# Mutational analysis of a minibinder against a Treponema DUF5348 protein

The target is a DUF5348 domain-containing protein from Treponema.

Target sequence: MEKKEGILVFNEFDGKFAIAKDEQSFPFTNIEFGDNFEVKIGDEWVSTSLQISNDEKGNLVFKLKGIDYEGDLTGFDARI

Starting binder sequence: SAAEESIEELVQLIAYLIIKVQHFRKVRKERLKRAKGGKGLREVREWSLARLRDIREVLERIGRVIERVERELQ

Here is the predicted structure of the unmutated complex.
Amino acid sequence: MEKKEGILVFNEFDGKFAIAKDEQSFPFTNIEFGDNFEVKIGDEWVSTSLQISNDEKGNLVFKLKGIDYEGDLTGFDARI
Amino acid sequence: SAAEESIEELVQLIAYLIIKVQHFRKVRKERLKRAKGGKGLREVREWSLARLRDIREVLERIGRVIERVERELQ
Repeated sequence: MEKKEGILVFNEFDGKFAIAKDEQSFPFTNIEFGDNFEVKIGDEWVSTSLQISNDEKGNLVFKLKGIDYEGDLTGFDARI
Repeated sequence: SAAEESIEELVQLIAYLIIKVQHFRKVRKERLKRAKGGKGLREVREWSLARLRDIREVLERIGRVIERVERELQ
């Protein structure tokens, strides 16, 4: 079964992350909180899910489970 | 333990709920500023109701996780 691959984007109108062919395309799927999906780290696909964390100022922000990255999650290669 | 994992899921869902409500407040305020006439206000209302359904779904998930924790603690 081939997973659909794209770019992780944030849909501001729905308030959800989604996967789109590119940042200028309409997303082909939303990612629900708690769903498993994959992101590409280097040359490898890594299983992850959305989590909530705190930034340096204590604000609630999204992060990827098990991935050591802080910042904007848009732009990751992603598939589901 | 199973209960500890379920309690952590509960913490995560509550944090997610807060983000959803904050997003709803922010975007609704912005959309109201741009709304034009009765049609514009109707569109903001319809969008708002859809976002409240999303928020209700998170609340329902929280309820289910609480029930799971209860079962895991017996």

All structures and statements about binding here come from computation, not experimental measurement.

## Trial 1. Binder position 23

The mutation is tryptophan in place of His23, a residue of the binder's first helix that rests against target Gly15. Predicted affinity increases sharply, and the variant becomes the incumbent. Trp23 keeps the glycine contact and also reaches target Phe10 and Asp14, while binder Arg31 gains contact with target Phe13. Glycine leaves the backbone exposed, and the broad indole ring probably covers this surface better than the smaller imidazole.

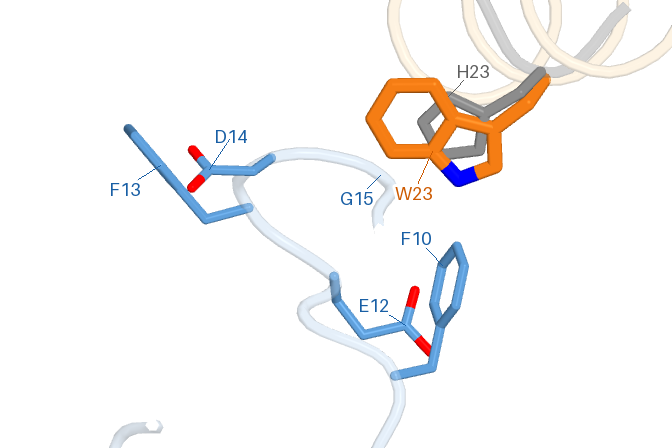
Tryptophan (orange) in place of binder His23 (gray), with target Phe10, Asp14 and Gly15 in blue. In every panel, a dashed line is a polar contact in that particular model; a bond that most other predictions lack is treated as absent in the text.

## Trial 2. Binder position 20

This trial puts tyrosine in place of Lys20, which only grazes target Asp14, Gly15 and Lys16 from the first helix. The mutation is computed to be favorable and is carried forward. Tyr20 hydrogen-bonds to the backbone of target Asp14 and lies against Gly15, although binder Arg31 and Trp47 lose their packing against target Phe13. A rigid ring with a hydroxyl group likely suits this exposed backbone better than a flexible lysine.

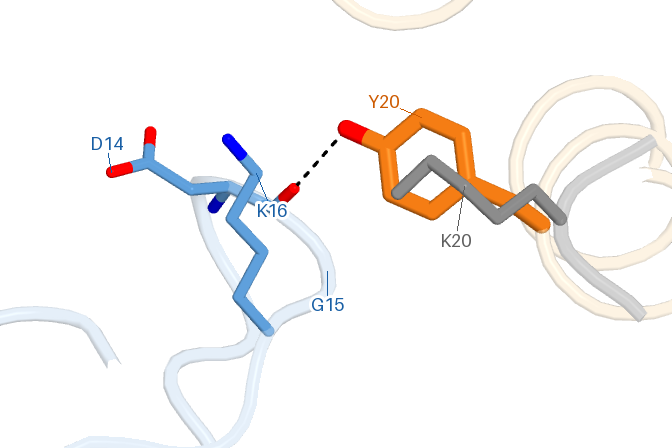
Tyrosine in place of binder Lys20, with target Asp14, Gly15 and Lys16.

## Trial 3. Binder positions 16, 20, 23 and 31

The first helix receives methionine in place of Tyr16, histidine in place of Tyr20, arginine in place of Trp23 and methionine in place of Arg31. Binder Tyr16 contacts target Phe33, Ile52 and Phe62; binder Tyr20 and Trp23 together cover target Phe10 and Phe13 through Gly15; binder Arg31 brushes target Glu12 and Phe13. The variant is far inferior by the score and is discarded. It cannot be placed reliably on the target, so its contacts are unknown. Losing so much aromatic surface is a plausible cause.

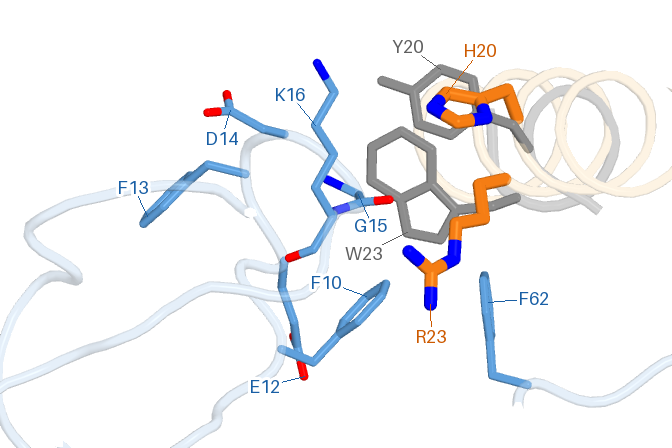
Arginine in place of binder Trp23 and histidine in place of Tyr20, overlaid on the incumbent's pose near target Phe10, Asp14 and Gly15.

## Trial 4. Binder position 51

Tyrosine goes in place of Arg51, a second-helix residue that lies against target Asp14 and forms a salt bridge with it. Predicted affinity decreases steeply, and arginine stays. Tyr51 only skims target Asp14 and Gly15. Binder Tyr20 loses its hydrogen bond, and binder Trp23 trades contact with target Asp14 for packing and a backbone hydrogen bond at Glu12. The bulky ring may fit poorly beside this loop and unsettle its neighbors.

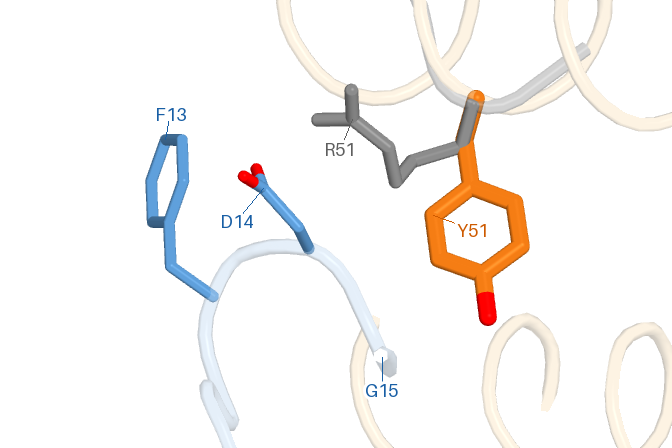
Tyrosine in place of binder Arg51, with target Phe13, Asp14 and Gly15.

## Trial 5. Binder positions 19, 54, 59 and 72

The mutations are tryptophan in place of Ile19 and, on the second helix, histidine in place of Asp54, isoleucine in place of Leu59 and leucine in place of Glu72. Binder Ile19 touches target Ile52, Leu60 and Phe62, binder Asp54 forms a salt bridge with target Lys16, and the others make no lasting contact. The combination is superior by the score, and all four mutations enter the incumbent.

Trp19 contacts target Phe10, Leu60 and Phe62, and His54 leans on target Lys16. Binder Arg31 and Trp47 regain their packing against target Phe13, and binder Arg51 gains a hydrogen bond to the backbone of target Asp14. An indole plausibly suits the hydrophobic strand residues, but its contribution is not isolated.

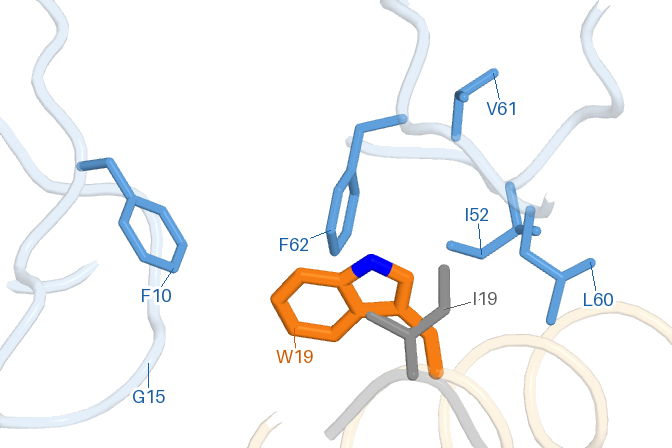
Tryptophan in place of binder Ile19, with target Phe10, Ile52, Leu60 and Phe62.

## Trial 6. Binder position 23

Isoleucine is tested in place of Trp23, which covers target Asp14 and Gly15. The mutation is computed to be strongly unfavorable and is dropped. Ile23 scarcely reaches target Gly15, suggesting that a short, branched side chain cannot replace a flat ring over this backbone.

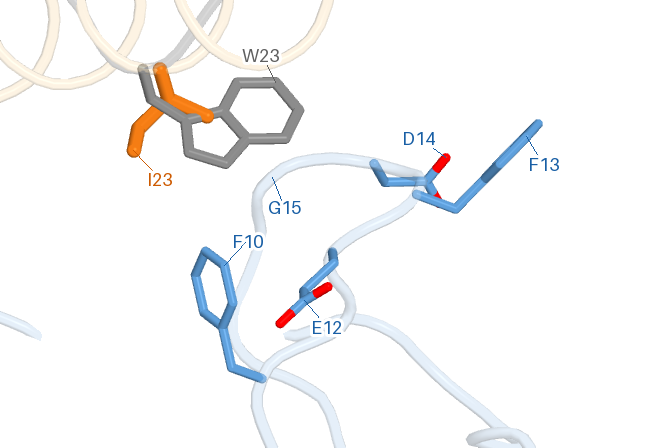
Isoleucine in place of binder Trp23, with target Phe10, Asp14 and Gly15.

## Trial 7. Binder position 15

Methionine is introduced in place of Ala15, a first-helix residue touching target Ile52. Predicted affinity is essentially unchanged, so the incumbent keeps alanine. Met15 extends to target Ser53 and Leu60 as well as Ile52. The cost of ordering a flexible chain may offset the added contact.

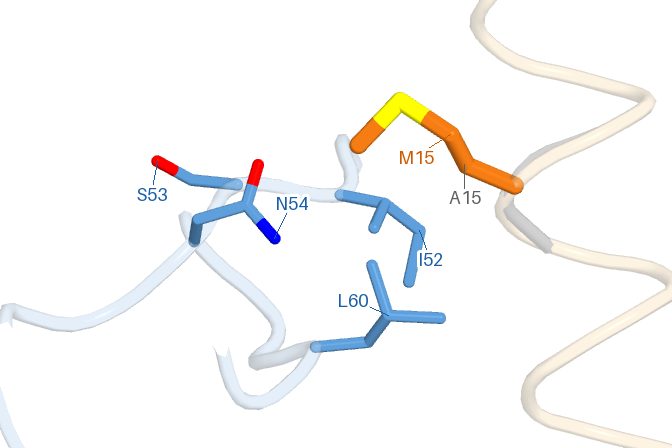
Methionine in place of binder Ala15, with target Ile52, Ser53 and Leu60.

## Trial 8. Binder positions 19, 20, 23 and 31

This variant has isoleucine in place of Trp19, glutamine in place of Tyr20, asparagine in place of Trp23 and leucine in place of Arg31. The outgoing aromatic residues cover target Phe10, Asp14, Gly15, Leu60 and Phe62, and the arginine touches target Phe13. Predicted affinity decreases greatly, and the incumbent stands.

Ile19 exchanges target Phe10 for Ile52, and binder Leu31 has no stable partner. Binder Gln20 and Asn23 hydrogen-bond to the backbones of target Gly15 and Glu12, respectively. These bonds apparently do not compensate for the lost rings.

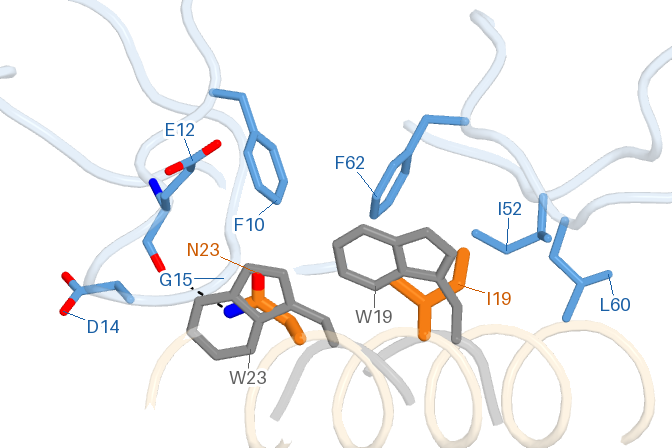
Isoleucine in place of binder Trp19 and asparagine in place of Trp23, with target Phe10, Glu12, Gly15 and Phe62.

## Trial 9. Binder positions 2, 19, 20 and 22

Proline in place of Ala2 and arginine in place of Gln22, both at first-helix sites without persistent contacts, accompany isoleucine in place of Trp19 and glutamine in place of Tyr20. The tryptophan contacts target Phe10, Leu60 and Phe62, and the tyrosine engages target Asp14 and Gly15. The set is inferior by the score and is not kept.

Binder Ile19 and Gln20 behave as in trial 8, Pro2 stays clear, and Arg22 grazes target Leu60. The milder loss may reflect the retained Trp23, although the variants also differ elsewhere.

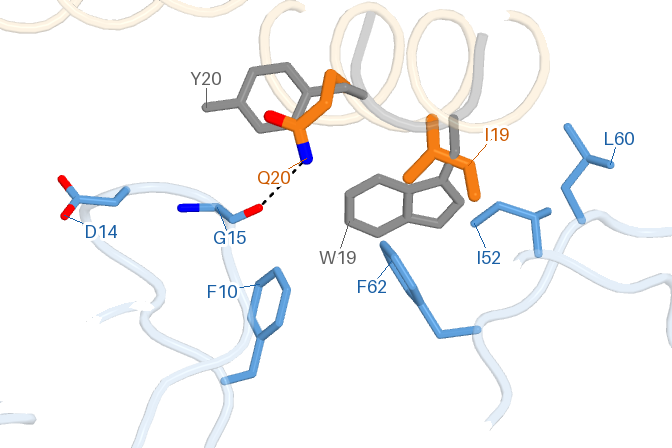
Isoleucine in place of binder Trp19 and glutamine in place of Tyr20, with target Phe10, Gly15, Ile52 and Phe62.

## Trial 10. Binder positions 19, 23, 42 and 54

The trial combines tyrosine in place of Trp19, phenylalanine in place of Trp23, glutamate in place of Arg42 and aspartate in place of His54. The tryptophans cover target Phe10, Asp14, Gly15, Leu60 and Phe62, the histidine meets target Lys16, and the second-helix arginine has no regular contact. The combination is computed to be highly unfavorable and is rejected.

Tyr19 misses target Phe10, Phe23 retains target Asp14 and Gly15, and Asp54 restores its salt bridge. Binder Arg51 loses its backbone hydrogen bond. Smaller rings may contribute, but these modest changes do not fully explain so large a loss.

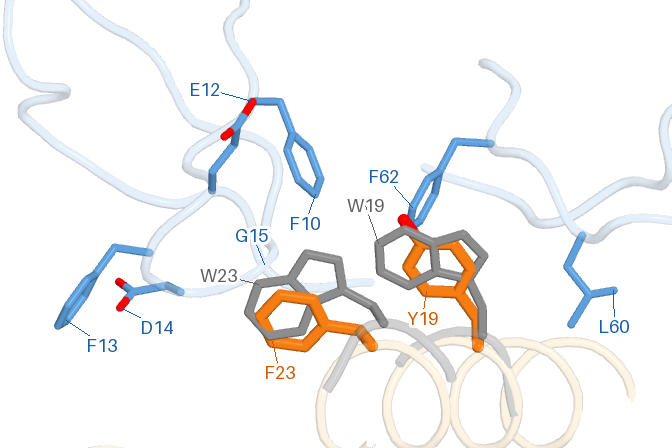
Tyrosine in place of binder Trp19 and phenylalanine in place of Trp23, with target Phe10, Gly15, Leu60 and Phe62.

## Trial 11. Binder positions 13, 15, 31 and 51

The binder takes phenylalanine in place of Leu13, glycine in place of Ala15, leucine in place of Arg31 and aspartate in place of Arg51. The old residues contact target Phe33, Ile52, Phe13 and Asp14, respectively. The variant is comparable by the score, and the incumbent remains.

The new phenylalanine still meets target Phe33, while the other replacements make little or no contact. Binder Trp19 and Trp23 pick up target Ile52 and Phe13, respectively. The salt bridge to target Asp14 appears dispensable, unless these gains mask its loss.

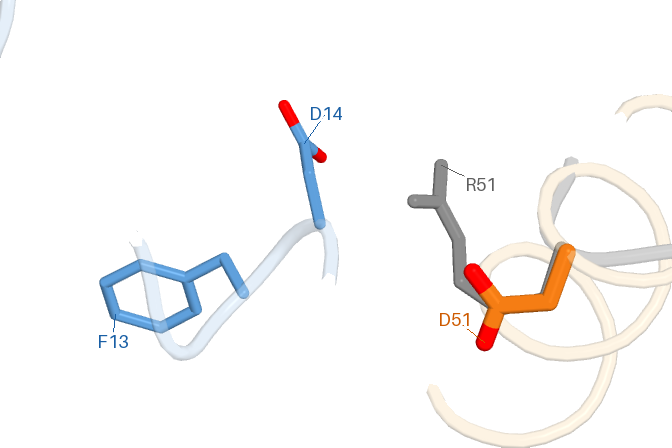
Aspartate in place of binder Arg51, with target Phe13 and Asp14.

## Trial 12. Binder position 23

Histidine returns in place of Trp23, which lies over target Asp14 and Gly15. Predicted affinity decreases, so tryptophan is retained. His23 rests against target Phe10 instead, and binder Arg31 loses its packing against target Phe13. As in trial 1, the larger ring seems better able to cover the backbone.

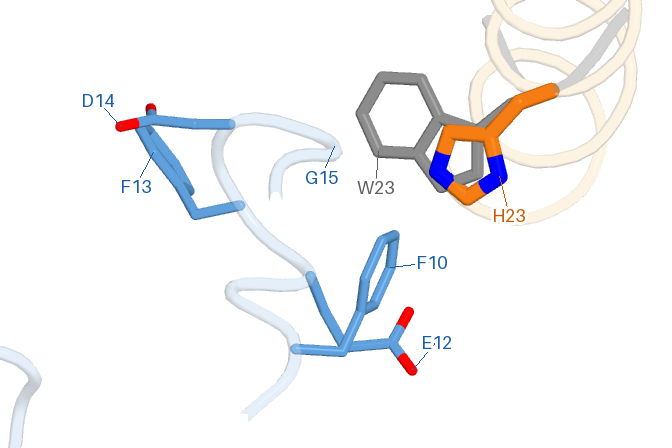
Histidine in place of binder Trp23, with target Phe10, Asp14 and Gly15.

## Trial 13. Binder position 51

Glutamine stands in place of Arg51, which holds target Asp14 through a salt bridge and a backbone hydrogen bond. The mutation is computed to be roughly neutral and is not adopted. Gln51 only brushes target Phe13 and Asp14, while binder Trp23 gains contact with target Phe13. This suggests that the penalty in trial 4 owes more to the added tyrosine than to the lost charge.

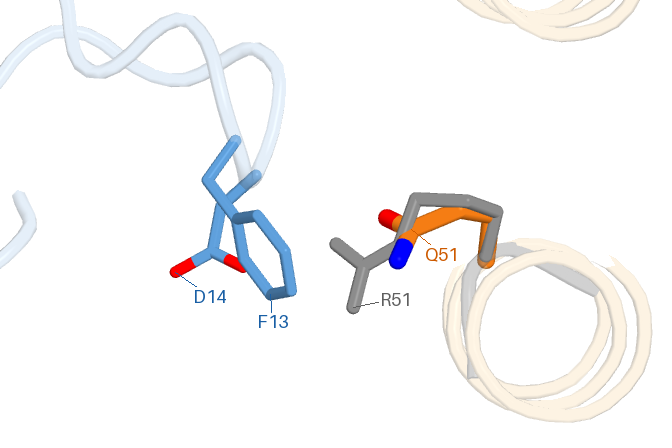
Glutamine in place of binder Arg51, with target Phe13 and Asp14.

## Trial 14. Binder position 12

The mutation is isoleucine in place of Gln12, a first-helix residue that contacts target Phe33 and Gln51 and hydrogen-bonds to the backbone of target Ile52. By the score, the result is far inferior, and glutamine stays. Ile12 keeps only target Phe33, and binder Leu13 and Ala15 lose their packing. Isoleucine's side chain cannot hydrogen-bond, so the mutation probably removes an anchor holding this part of the helix against the target strand.

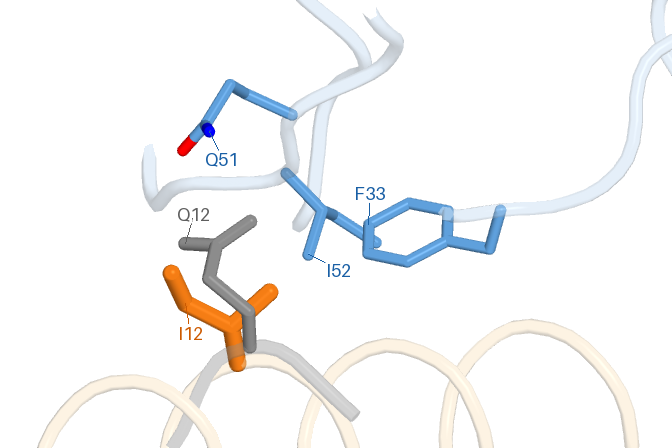
Isoleucine in place of binder Gln12, with target Phe33, Gln51 and Ile52.

## Trial 15. Binder position 15

Leucine is tried in place of Ala15, which sits against target Ile52. Predicted affinity holds about level, and the incumbent is unchanged. Leu15 touches the same residue. As with methionine, there seems to be room for bulk but no reward for it.

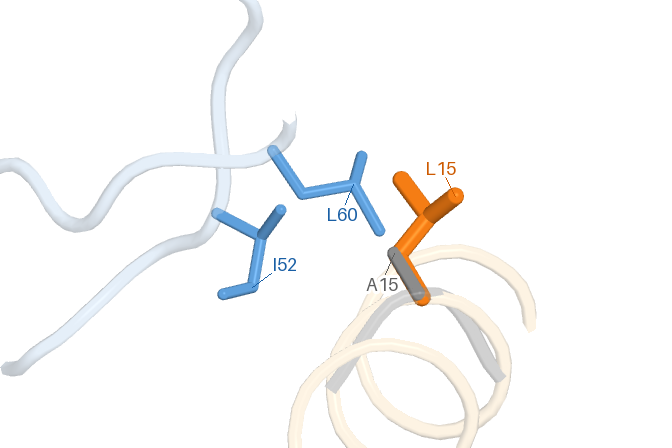
Leucine in place of binder Ala15, with target Ile52 and Leu60.

## Trial 16. Binder positions 20, 23, 51 and 54

This trial introduces histidine in place of Tyr20, leucine in place of Trp23, leucine in place of Arg51 and tyrosine in place of His54. Together the old residues engage target Asp14, Gly15 and Lys16. Predicted affinity decreases sharply, and none is carried forward.

His20 hydrogen-bonds to the backbone of target Gly15, and Tyr54 meets target Lys16, but both leucines make only glancing contact. Binder Trp47 shifts its backbone hydrogen bond from target Phe13 to Glu12. Losing Trp23 likely contributes, given trials 6 and 12.

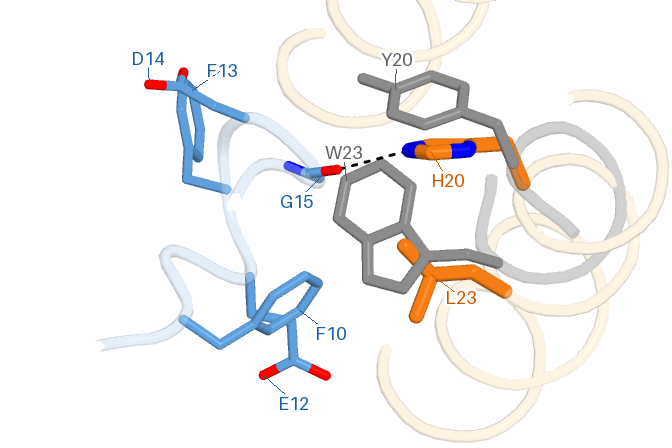
Leucine in place of binder Trp23 and histidine in place of Tyr20, with target Phe10, Asp14 and Gly15.

## Trial 17. Binder positions 19, 23, 31 and 44

The mutations are isoleucine in place of Trp19, histidine in place of Trp23, leucine in place of Arg31 and threonine in place of Val44. The tryptophans span target Phe10, Asp14, Gly15, Leu60 and Phe62, the arginine touches target Phe13, and the second-helix valine lacks a consistent partner. The set is computed to be unfavorable and is discarded.

Ile19 contacts target Ile52 and Leu60 through Phe62. His23 meets target Phe10, Glu12 and Gly15, hydrogen-bonding to the Glu12 backbone, while binder Leu31 and Thr44 stay disengaged. Touching more residues apparently does not replace the broad indole surfaces.

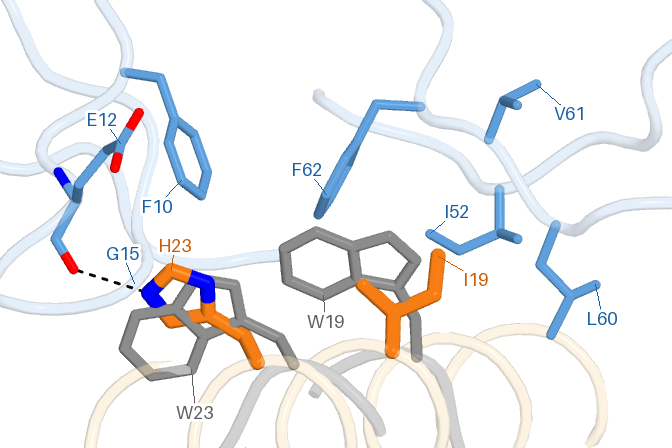
Isoleucine in place of binder Trp19 and histidine in place of Trp23, with target Phe10, Glu12, Ile52 and Phe62.

## Trial 18. Binder position 51

Histidine goes in place of Arg51, the salt-bridge and hydrogen-bond partner of target Asp14. The variant is inferior by the score, and arginine remains. His51 lies against target Asp14 and hydrogen-bonds to the backbone of target Phe13, whose contact with binder Arg31 is lost. Like tyrosine, this ring may be harder to accommodate beside the loop than a flexible chain.

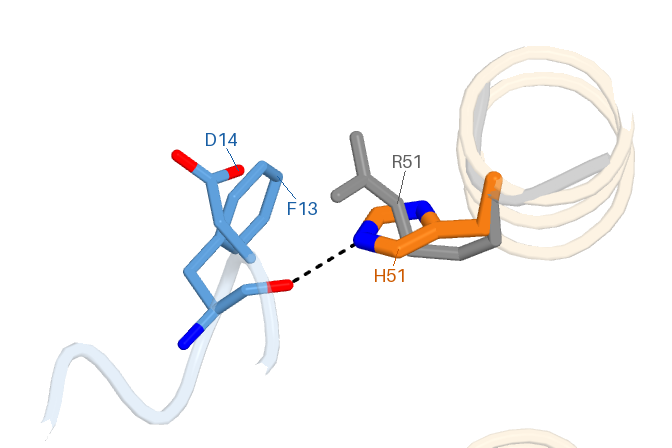
Histidine in place of binder Arg51, with target Phe13 and Asp14.

## Final design and the target's preferences

The best design is the incumbent from trial 5, whose predicted affinity is far above that of the starting binder. It carries Trp19, Tyr20, Trp23, His54, Ile59 and Leu72, and its interface is modelled with confidence.

Final binder sequence: SAAEESIEELVQLIAYLIWYVQWFRKVRKERLKRAKGGKGLREVREWSLARLRHIREVIERIGRVIERVERLLQ

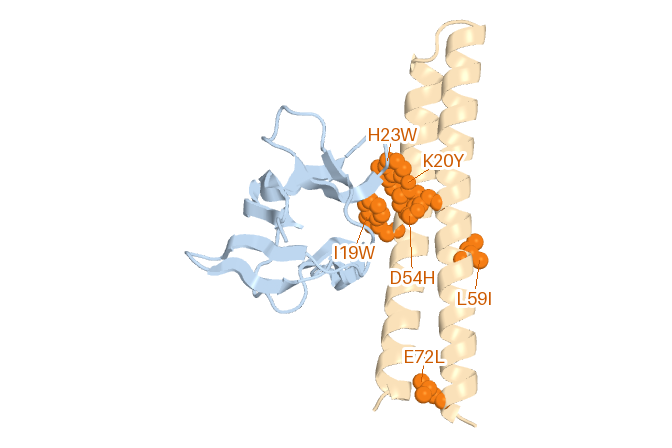
The final complex, with the target in pale blue, the binder in pale orange and side chains that differ from the start as orange spheres.

The predictions favor large aromatic side chains on the binder's first helix. Single mutations support Trp23, which covers target Asp14 and Gly15, and Tyr20, which hydrogen-bonds to the same stretch of backbone. They also support keeping Gln12, the polar partner of the target Ile52 backbone. Binder Trp19, against target Phe10, Leu60 and Phe62, and binder His54, against target Lys16, are favored only as part of a combination. Binder Tyr16, Ile18, Trp47 and Arg61 also line the interface but are never tested alone.

Added bulk at binder position 15 brings no predicted gain, and position 51 accepts glutamine about as well as arginine. The predictions disfavor tyrosine or histidine at position 51, smaller side chains at position 23, a nonpolar replacement such as isoleucine at position 12, and replacing several of the first helix's aromatic residues at once.